Designing a nanobody against a bacterial Rieske domain

An arginine on one of the target's strands, with a long stem and a positively charged tip, gave this site its most distinctive side chain. Nearby lay nonpolar residues and a loop bearing two aspartates. The target was a bacterial Rieske domain-containing protein, and the binder was a nanobody. All structures and changes in binding described here came from computation rather than measurement.

Target sequence: MAGFVPVLTTPELGPGEMREVHAHGRDLLLVNVGQTYYALDARCPDDGTNLAREGRLTGTVLLCPRDDSAFEVRTGERLAPAGRPPLGRYAIRVEENTIAVGPRLS

Starting nanobody: EVQLVESGGGLVQAGESLRLSCAASGSISSILLVGWYRQPPGKQREGVAAILKSGTAFYAESVKGRFAISKANAKNTVYLQMNSLRPEDTAVYYCKVIGRRSDYWGQGTQVTVSS

Here is the predicted structure of the unmutated complex.
Amino acid sequence: MAGFVPVLTTPELGPGEMREVHAHGRDLLLVNVGQTYYALDARCPDDGTNLAREGRLTGTVLLCPRDDSAFEVRTGERLAPAGRPPLGRYAIRVEENTIAVGPRLS
Amino acid sequence: EVQLVESGGGLVQAGESLRLSCAASGSISSILLVGWYRQPPGKQREGVAAILKSGTAFYAESVKGRFAISKANAKNTVYLQMNSLRPEDTAVYYCKVIGRRSDYWGQGTQVTVSS
Repeated sequence: MAGFVPVLTTPELGPGEMREVHAHGRDLLLVNVGQTYYALDARCPDDGTNLAREGRLTGTVLLCPRDDSAFEVRTGERLAPAGRPPLGRYAIRVEENTIAVGPRLS
Repeated sequence: EVQLVESGGGLVQAGESLRLSCAASGSISSILLVGWYRQPPGKQREGVAAILKSGTAFYAESVKGRFAISKANAKNTVYLQMNSLRPEDTAVYYCKVIGRRSDYWGQGTQVTVSS
């Protein structure tokens, strides 16, 4: 299938963990919430903060500590502040413990 | 430094209400999020509700429509109003503050809902 790039194995990303990965020529954030994986832009769109290093994850909410931005990791949607860009979201597949990142969804 | 004191727990009958309070000492401006978590007997701790600095609130699906989180900035206090309580809401409830550099947990307050 078009455009899926293996980036990690499932043991390398436990529940509640985040990790920066590289796929499709860009730095992305991989997040494990429960037993579901999500891929997002790794950088806050407001100030470029690397969310894989500096972000604070609680449940499904990803916080940027530098500008008080908050994002829903399951959708990439911005939760606060209103009227600013969301994070890009990317397709994920998991096959035999291999996590692969596909095309941008939003 | 931030210190957290929870209160308001207790024993109630199913269908009744409780209001939990989490009073924070220290600088409220360094706080990114305040949340309530619970640990039911024999189970892992789970998120219940959270409120951002902006006032935006989030809820676990199991409590939506029954619980409401709010804050009183003048008192450095976050509240959890728990309505229509069920026996499955029985747990130790913890307040958590997520700051820029550190997380802080309260000591917990027991909520017991009898049928």

Numbering runs sequentially along each chain, without an antibody scheme. In the starting model, the binder's CDR1 placed L32 on target P65 and L33 on target T58 and L63, while framework Y37 hydrogen-bonded to T58. In CDR2, L52 rested on target A70, and F58 on target V61 and L79. In CDR3, I98 lay against target R56, T58 and L63, and R56 also met the backbone of G99 and formed a salt bridge with D103. Each round mutated the best nanobody so far, called the reference.

Round 1 tried L32S in CDR1, which was predicted to be harmful. The leucine had covered target P65, whereas the serine variant could not be placed reliably. A small polar side chain is probably a poor cover for a proline ring. L32 stayed.

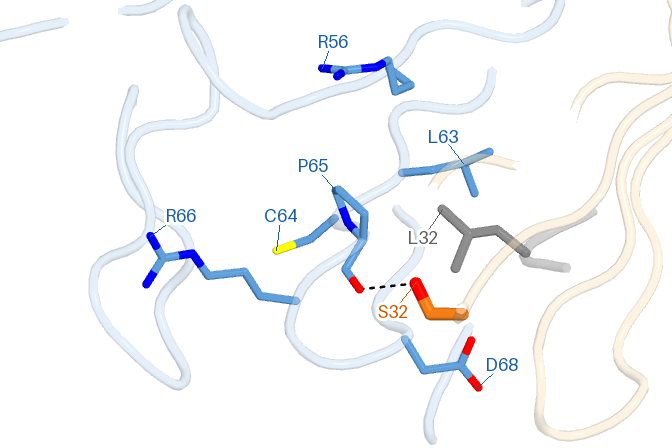
L32S is shown near target L63 and P65, with the old side chain gray, the new one orange and target residues blue. Throughout, dashed lines are the polar contacts of just the one model drawn; only those that persist from model to model count as bonds in the text.

The CDR2 pair L52F+K53R, in round 2, was expected to enhance affinity. Leucine had rested only on target A70, while phenylalanine also reached L63 and D68. K53 had grazed target D68, R53 found no consistent partner, and binder I98 lost contact with target R56. The ring's wider reach was a plausible cause, though the mutations were not separated. Both entered the reference.

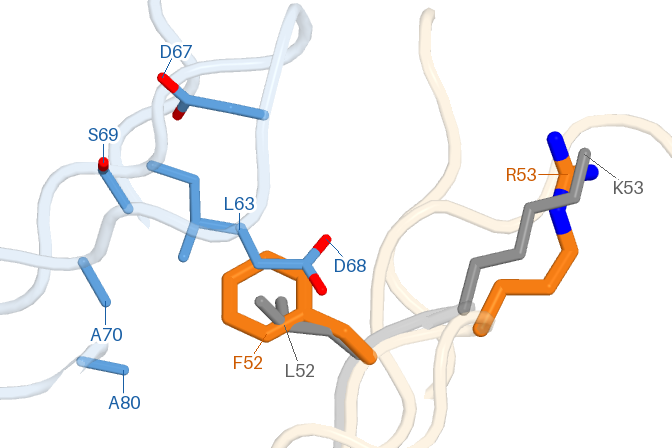
L52F+K53R is shown near target L63, D68 and A70, with the old binder laid onto the new pose.

Round 3 combined T56D+I98V+R101Y and was predicted to stabilize the complex. In CDR2, threonine had only brushed target D68 and A80, but aspartate lay against A80 and hydrogen-bonded to the backbone of A82. In CDR3, valine kept isoleucine's contacts with target T58 and L63, and position 101 still only skimmed target R56.

The pose shifted too. Binder L32 gained target L63, and F52 traded D68 for L79 and A80, while binder S54 lost its hydrogen bond to D68 and F58 left V61. Better nonpolar packing may have contributed, but no single mutation could be credited. All three were carried forward.

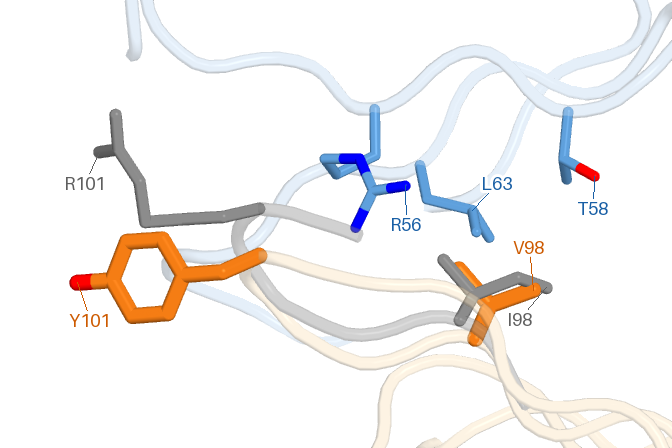
I98V+R101Y is shown with target R56, T58 and L63.

In round 4, L32I was expected to reduce affinity. Leucine now spanned target R56, L63 and P65, whereas isoleucine reached only L63. Binder F52 lost L63, and R53, which had by now engaged the target loop, lost hydrogen bonds to the backbone of C64 and P65. Gains by binder F58, R100 and D103 apparently did not compensate. Isoleucine branches closer to the backbone, so shape seemed to matter as well as hydrophobicity. The reference stood.

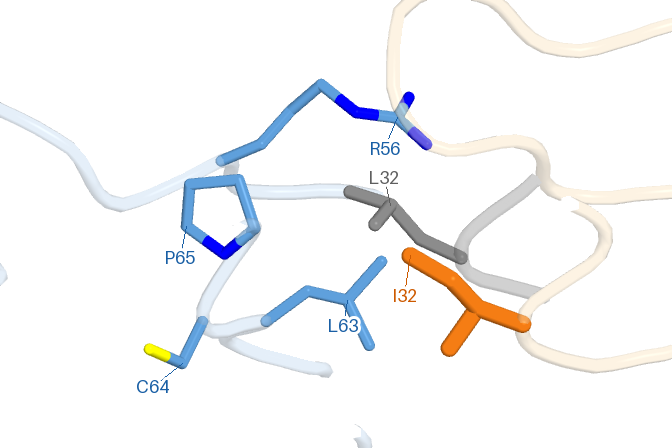
L32I is shown with target R56, L63, C64 and P65.

Round 5 introduced L32I+R53H+D56W, predicted to destabilize the complex greatly. No dependable pose emerged. In the reference, R53 hydrogen-bonded to the backbone of target C64, P65 and D67 and formed a salt bridge with D68, tasks ill suited to a shorter, mostly neutral histidine. The variant also gave up L32's packing and replaced the aspartate beside target A80 and A82 with a bulky ring. Blame could not be apportioned, and the set was dropped.

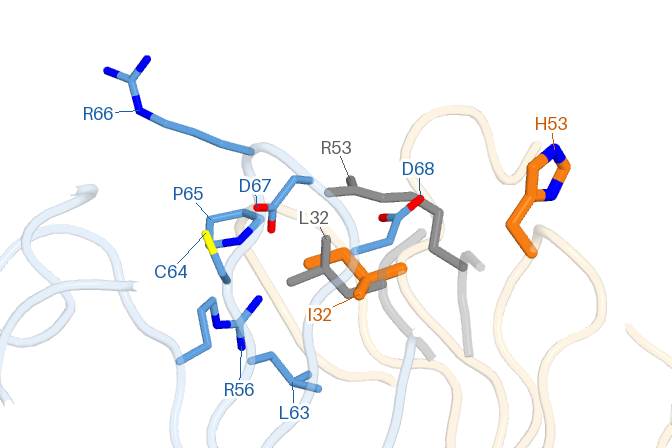
L32I+R53H is shown with target R56, L63 and the stretch from C64 to D68.

For F52D in round 6, the prediction was a large loss of affinity. The phenylalanine had sat against target V61, L63, A70, L79 and A80, and with aspartate the binding mode became uncertain. Putting a charge on this nonpolar patch, near the negative target D68, was probably costly. F52 remained.

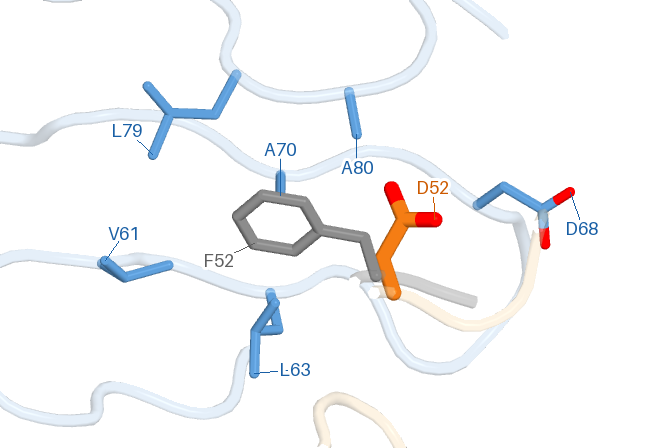
F52D is shown near target V61, L63, A70 and L79, with the variant laid onto the earlier design's pose.

A57L, the CDR2 mutation of round 7, was predicted to be helpful. Neither alanine nor leucine touched the target consistently, although binder Y37 regained its hydrogen bond to target T58. Any effect was presumably indirect, and the contacts did not reveal how it arose. The mutation joined the reference.

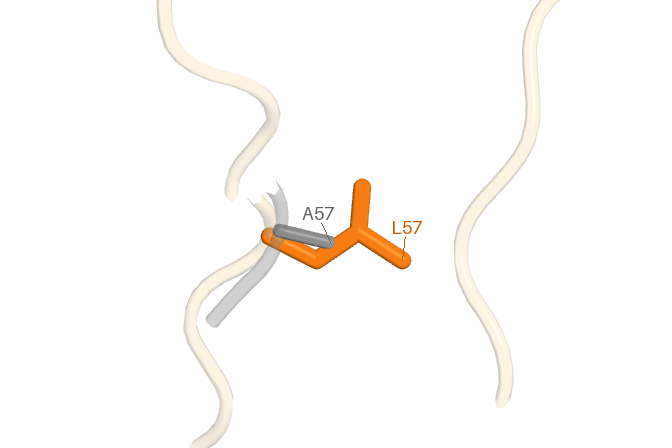
A57L is shown with no target residue close enough to be drawn.

Round 8 tested S102K in CDR3, which was predicted to be harmless but no improvement. Serine and lysine each only grazed target R56, which may explain why an added positive charge mattered so little. The reference kept serine.

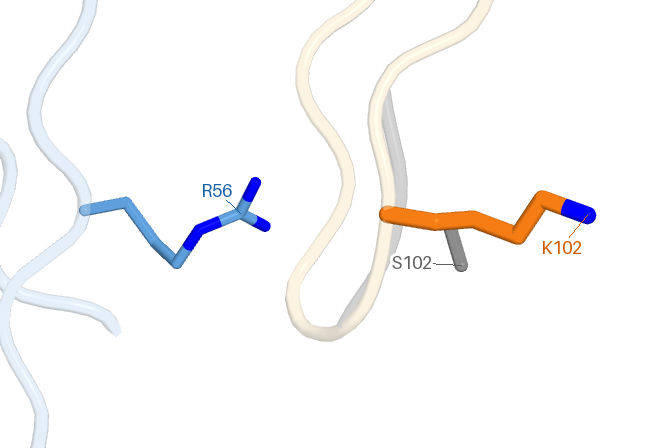
S102K is shown beside target R56.

With V98N+R100W in round 9, affinity was expected to fall sharply. V98 had nestled against target R56, T58 and L63. R100 had bonded to R56 through its backbone and rested on P65, though close to the like charge of target R66. The variant had no trustworthy pose, despite removing that repulsion. Either the polar asparagine in a nonpolar seat or the bulk of tryptophan could have been responsible. Neither was kept.

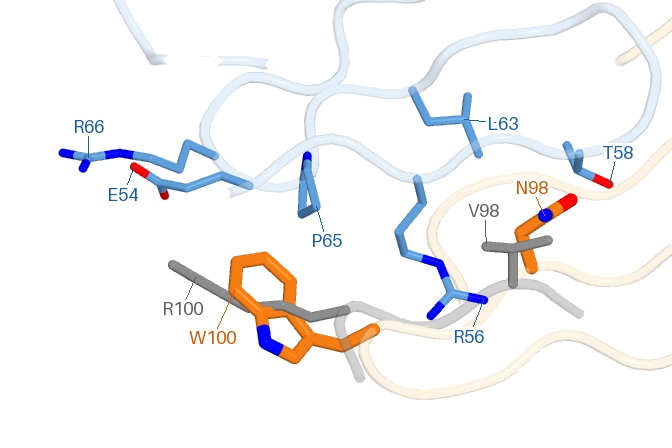
V98N+R100W is shown near target R56, T58, L63, P65 and R66.

Round 10 made the single mutation D56Y, predicted to be very harmful. The binder's aspartate had touched target A80 and accepted a hydrogen bond from the backbone of A82, while the tyrosine variant had no well-defined placement. Together with the tryptophan of round 5, this suggested that large rings fit poorly against this loop. D56 stayed.

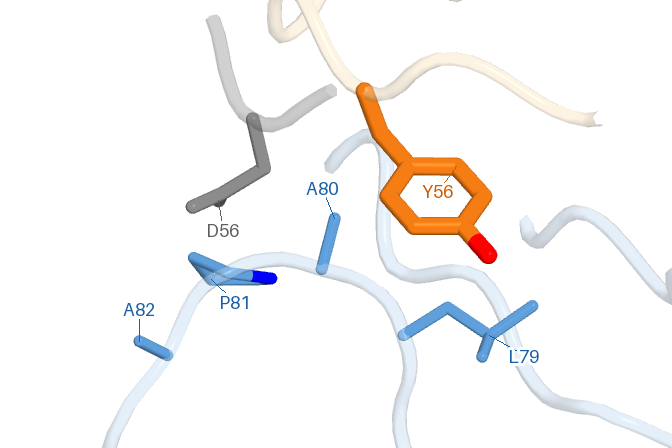
D56Y is shown with target L79, A80, P81 and A82.

F52A+V98I followed in round 11 and was predicted to destabilize the complex severely. F52 had covered the patch around target A70 and L79, and V98 had met R56, T58 and L63, but the variant could not be positioned with confidence. Isoleucine at 98 had been accommodated in earlier designs, so removing the ring was the likelier cause, though not an isolated one. Both were discarded.

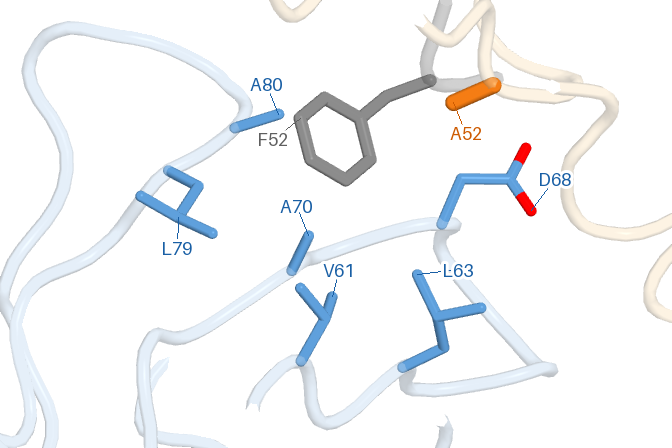
F52A is shown near target V61, L63, A70, L79 and A80.

In round 12, the CDR2 mutation F58L was expected to enhance affinity. The phenylalanine no longer held any regular contact, whereas leucine settled against target L79. The smaller, more flexible side chain probably fitted the edge of the nonpolar patch better. This variant became the reference.

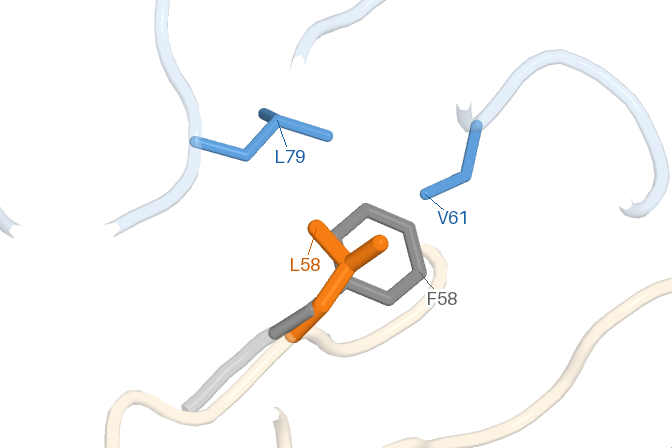
F58L is shown with target V61 and L79.

Round 13 brought R53N, predicted to be harmful. Arginine had bonded to the backbone of target C64, P65 and D67 and paired with the charge of D68. Asparagine touched and hydrogen-bonded to D68 alone, and binder S54 lost its contact there. A short neutral amide apparently could not replace a long, charged hydrogen-bond donor. R53 was retained.

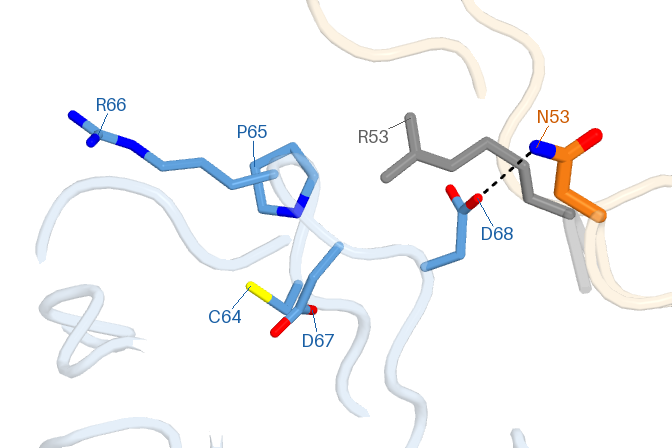
R53N is shown with the target loop from C64 to D68.

A large drop in affinity was predicted for D56T+G99I in round 14. Threonine rested on target A80 as aspartate had, and isoleucine preserved glycine's backbone hydrogen bond to target R56. Binder S102 gained a backbone bond to R56, while Y37 lost its bond to target T58. These modest changes did not explain so large an effect. The reference was unchanged.

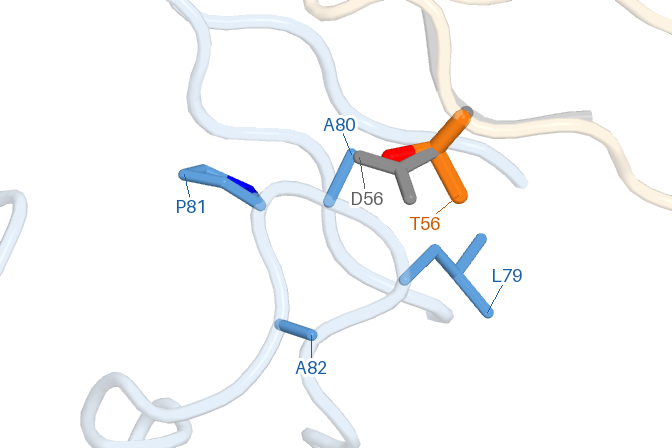
D56T is shown with target L79, A80, P81 and A82.

Round 15 tried the reversion F52L, which was expected to leave affinity about the same. Phenylalanine had lain firmly on the nonpolar patch, while leucine only skimmed target L63, D68, A70 and A80. Binder L32 and V98 lost L63, and R53 exchanged a backbone bond to D67 for packing on D68. The contacts did not explain this tolerance, but an aromatic ring appeared dispensable here. F52 stayed, as leucine offered no gain.

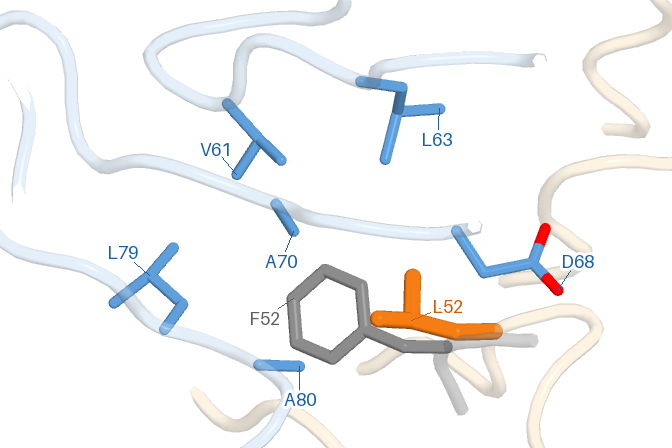
F52L is shown near target V61, L63, A70, L79 and A80.

The CDR3 pair S102T+D103Y, in round 16, was predicted to destabilize the complex. Position 102 grazed target R56 before and after. D103 had formed a salt bridge with R56, whereas tyrosine leaned on that arginine and hydrogen-bonded to the backbone of target L57. Losing the charge pair was the likelier cause, although it was not tested alone. Neither mutation was adopted.

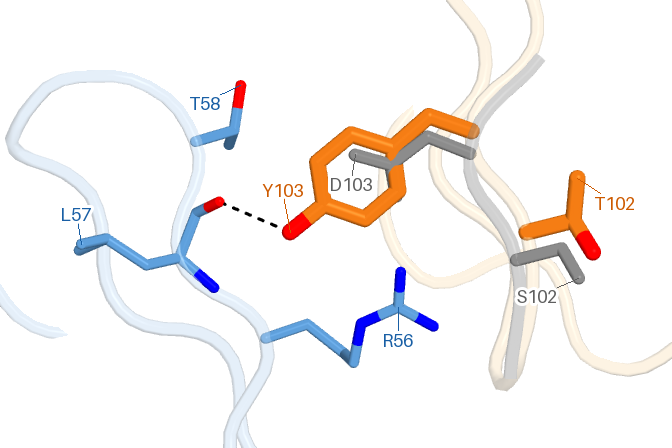
S102T+D103Y is shown with target R56, L57 and T58.

Round 17 paired I31V+G99D and was predicted to be helpful. Position 31, in CDR1, had no lasting target contact as either residue, and D99 kept glycine's backbone bond to target R56. Elsewhere, binder D56 gained target P81, S102 bonded through its backbone to R56, and D103 bonded to T58 while Y37 lost that partner. Binder R100 no longer sat close to target R66. Extra negative charge may have suited this arginine-bearing surface, though D99 made no salt bridge and was not tested separately. Both were kept.

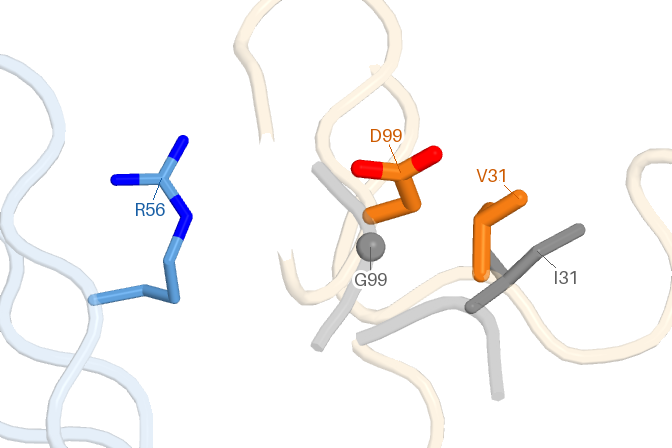
I31V+G99D is shown with target R56.

That variant was the best overall, carrying I31V+L52F+K53R+T56D+A57L+F58L+I98V+G99D+R101Y. It was predicted to bind far better than the starting nanobody, with a confidently modelled interface.

Final nanobody: EVQLVESGGGLVQAGESLRLSCAASGSISSVLLVGWYRQPPGKQREGVAAIFRSGDLLYAESVKGRFAISKANAKNTVYLQMNSLRPEDTAVYYCKVVDRYSDYWGQGTQVTVSS

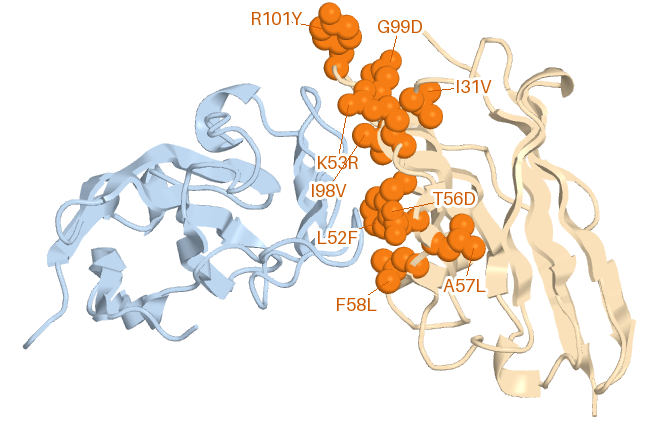
The whole final complex is shown with the target pale blue, the binder pale orange and side chains that differ from the start as orange spheres.

The predictions favored nonpolar cover for the target surface formed by V61, L63, P65, A70, L79 and A80. On the binder, that meant leucine at 32 and 58, valine at 98, and a sizeable hydrophobic residue at 52, where phenylalanine and leucine performed similarly. Around this patch they favored arginine at binder 53 for target D68 and its loop backbone, and aspartate at binder 56 beside target A80 to A82. Target R56 was met by a salt bridge from binder D103 and by the backbone of positions 99, 100 and 102, while binder K96 and D103 hydrogen-bonded to target T58.

Single mutations argued against serine or isoleucine at binder 32, aspartate at 52, asparagine at 53 and tyrosine at 56. Combined mutations suggested, less firmly, that a binder should also avoid alanine at 52, a polar residue at 98, added bulk at 99 or 100, and loss of the negative charge at 103.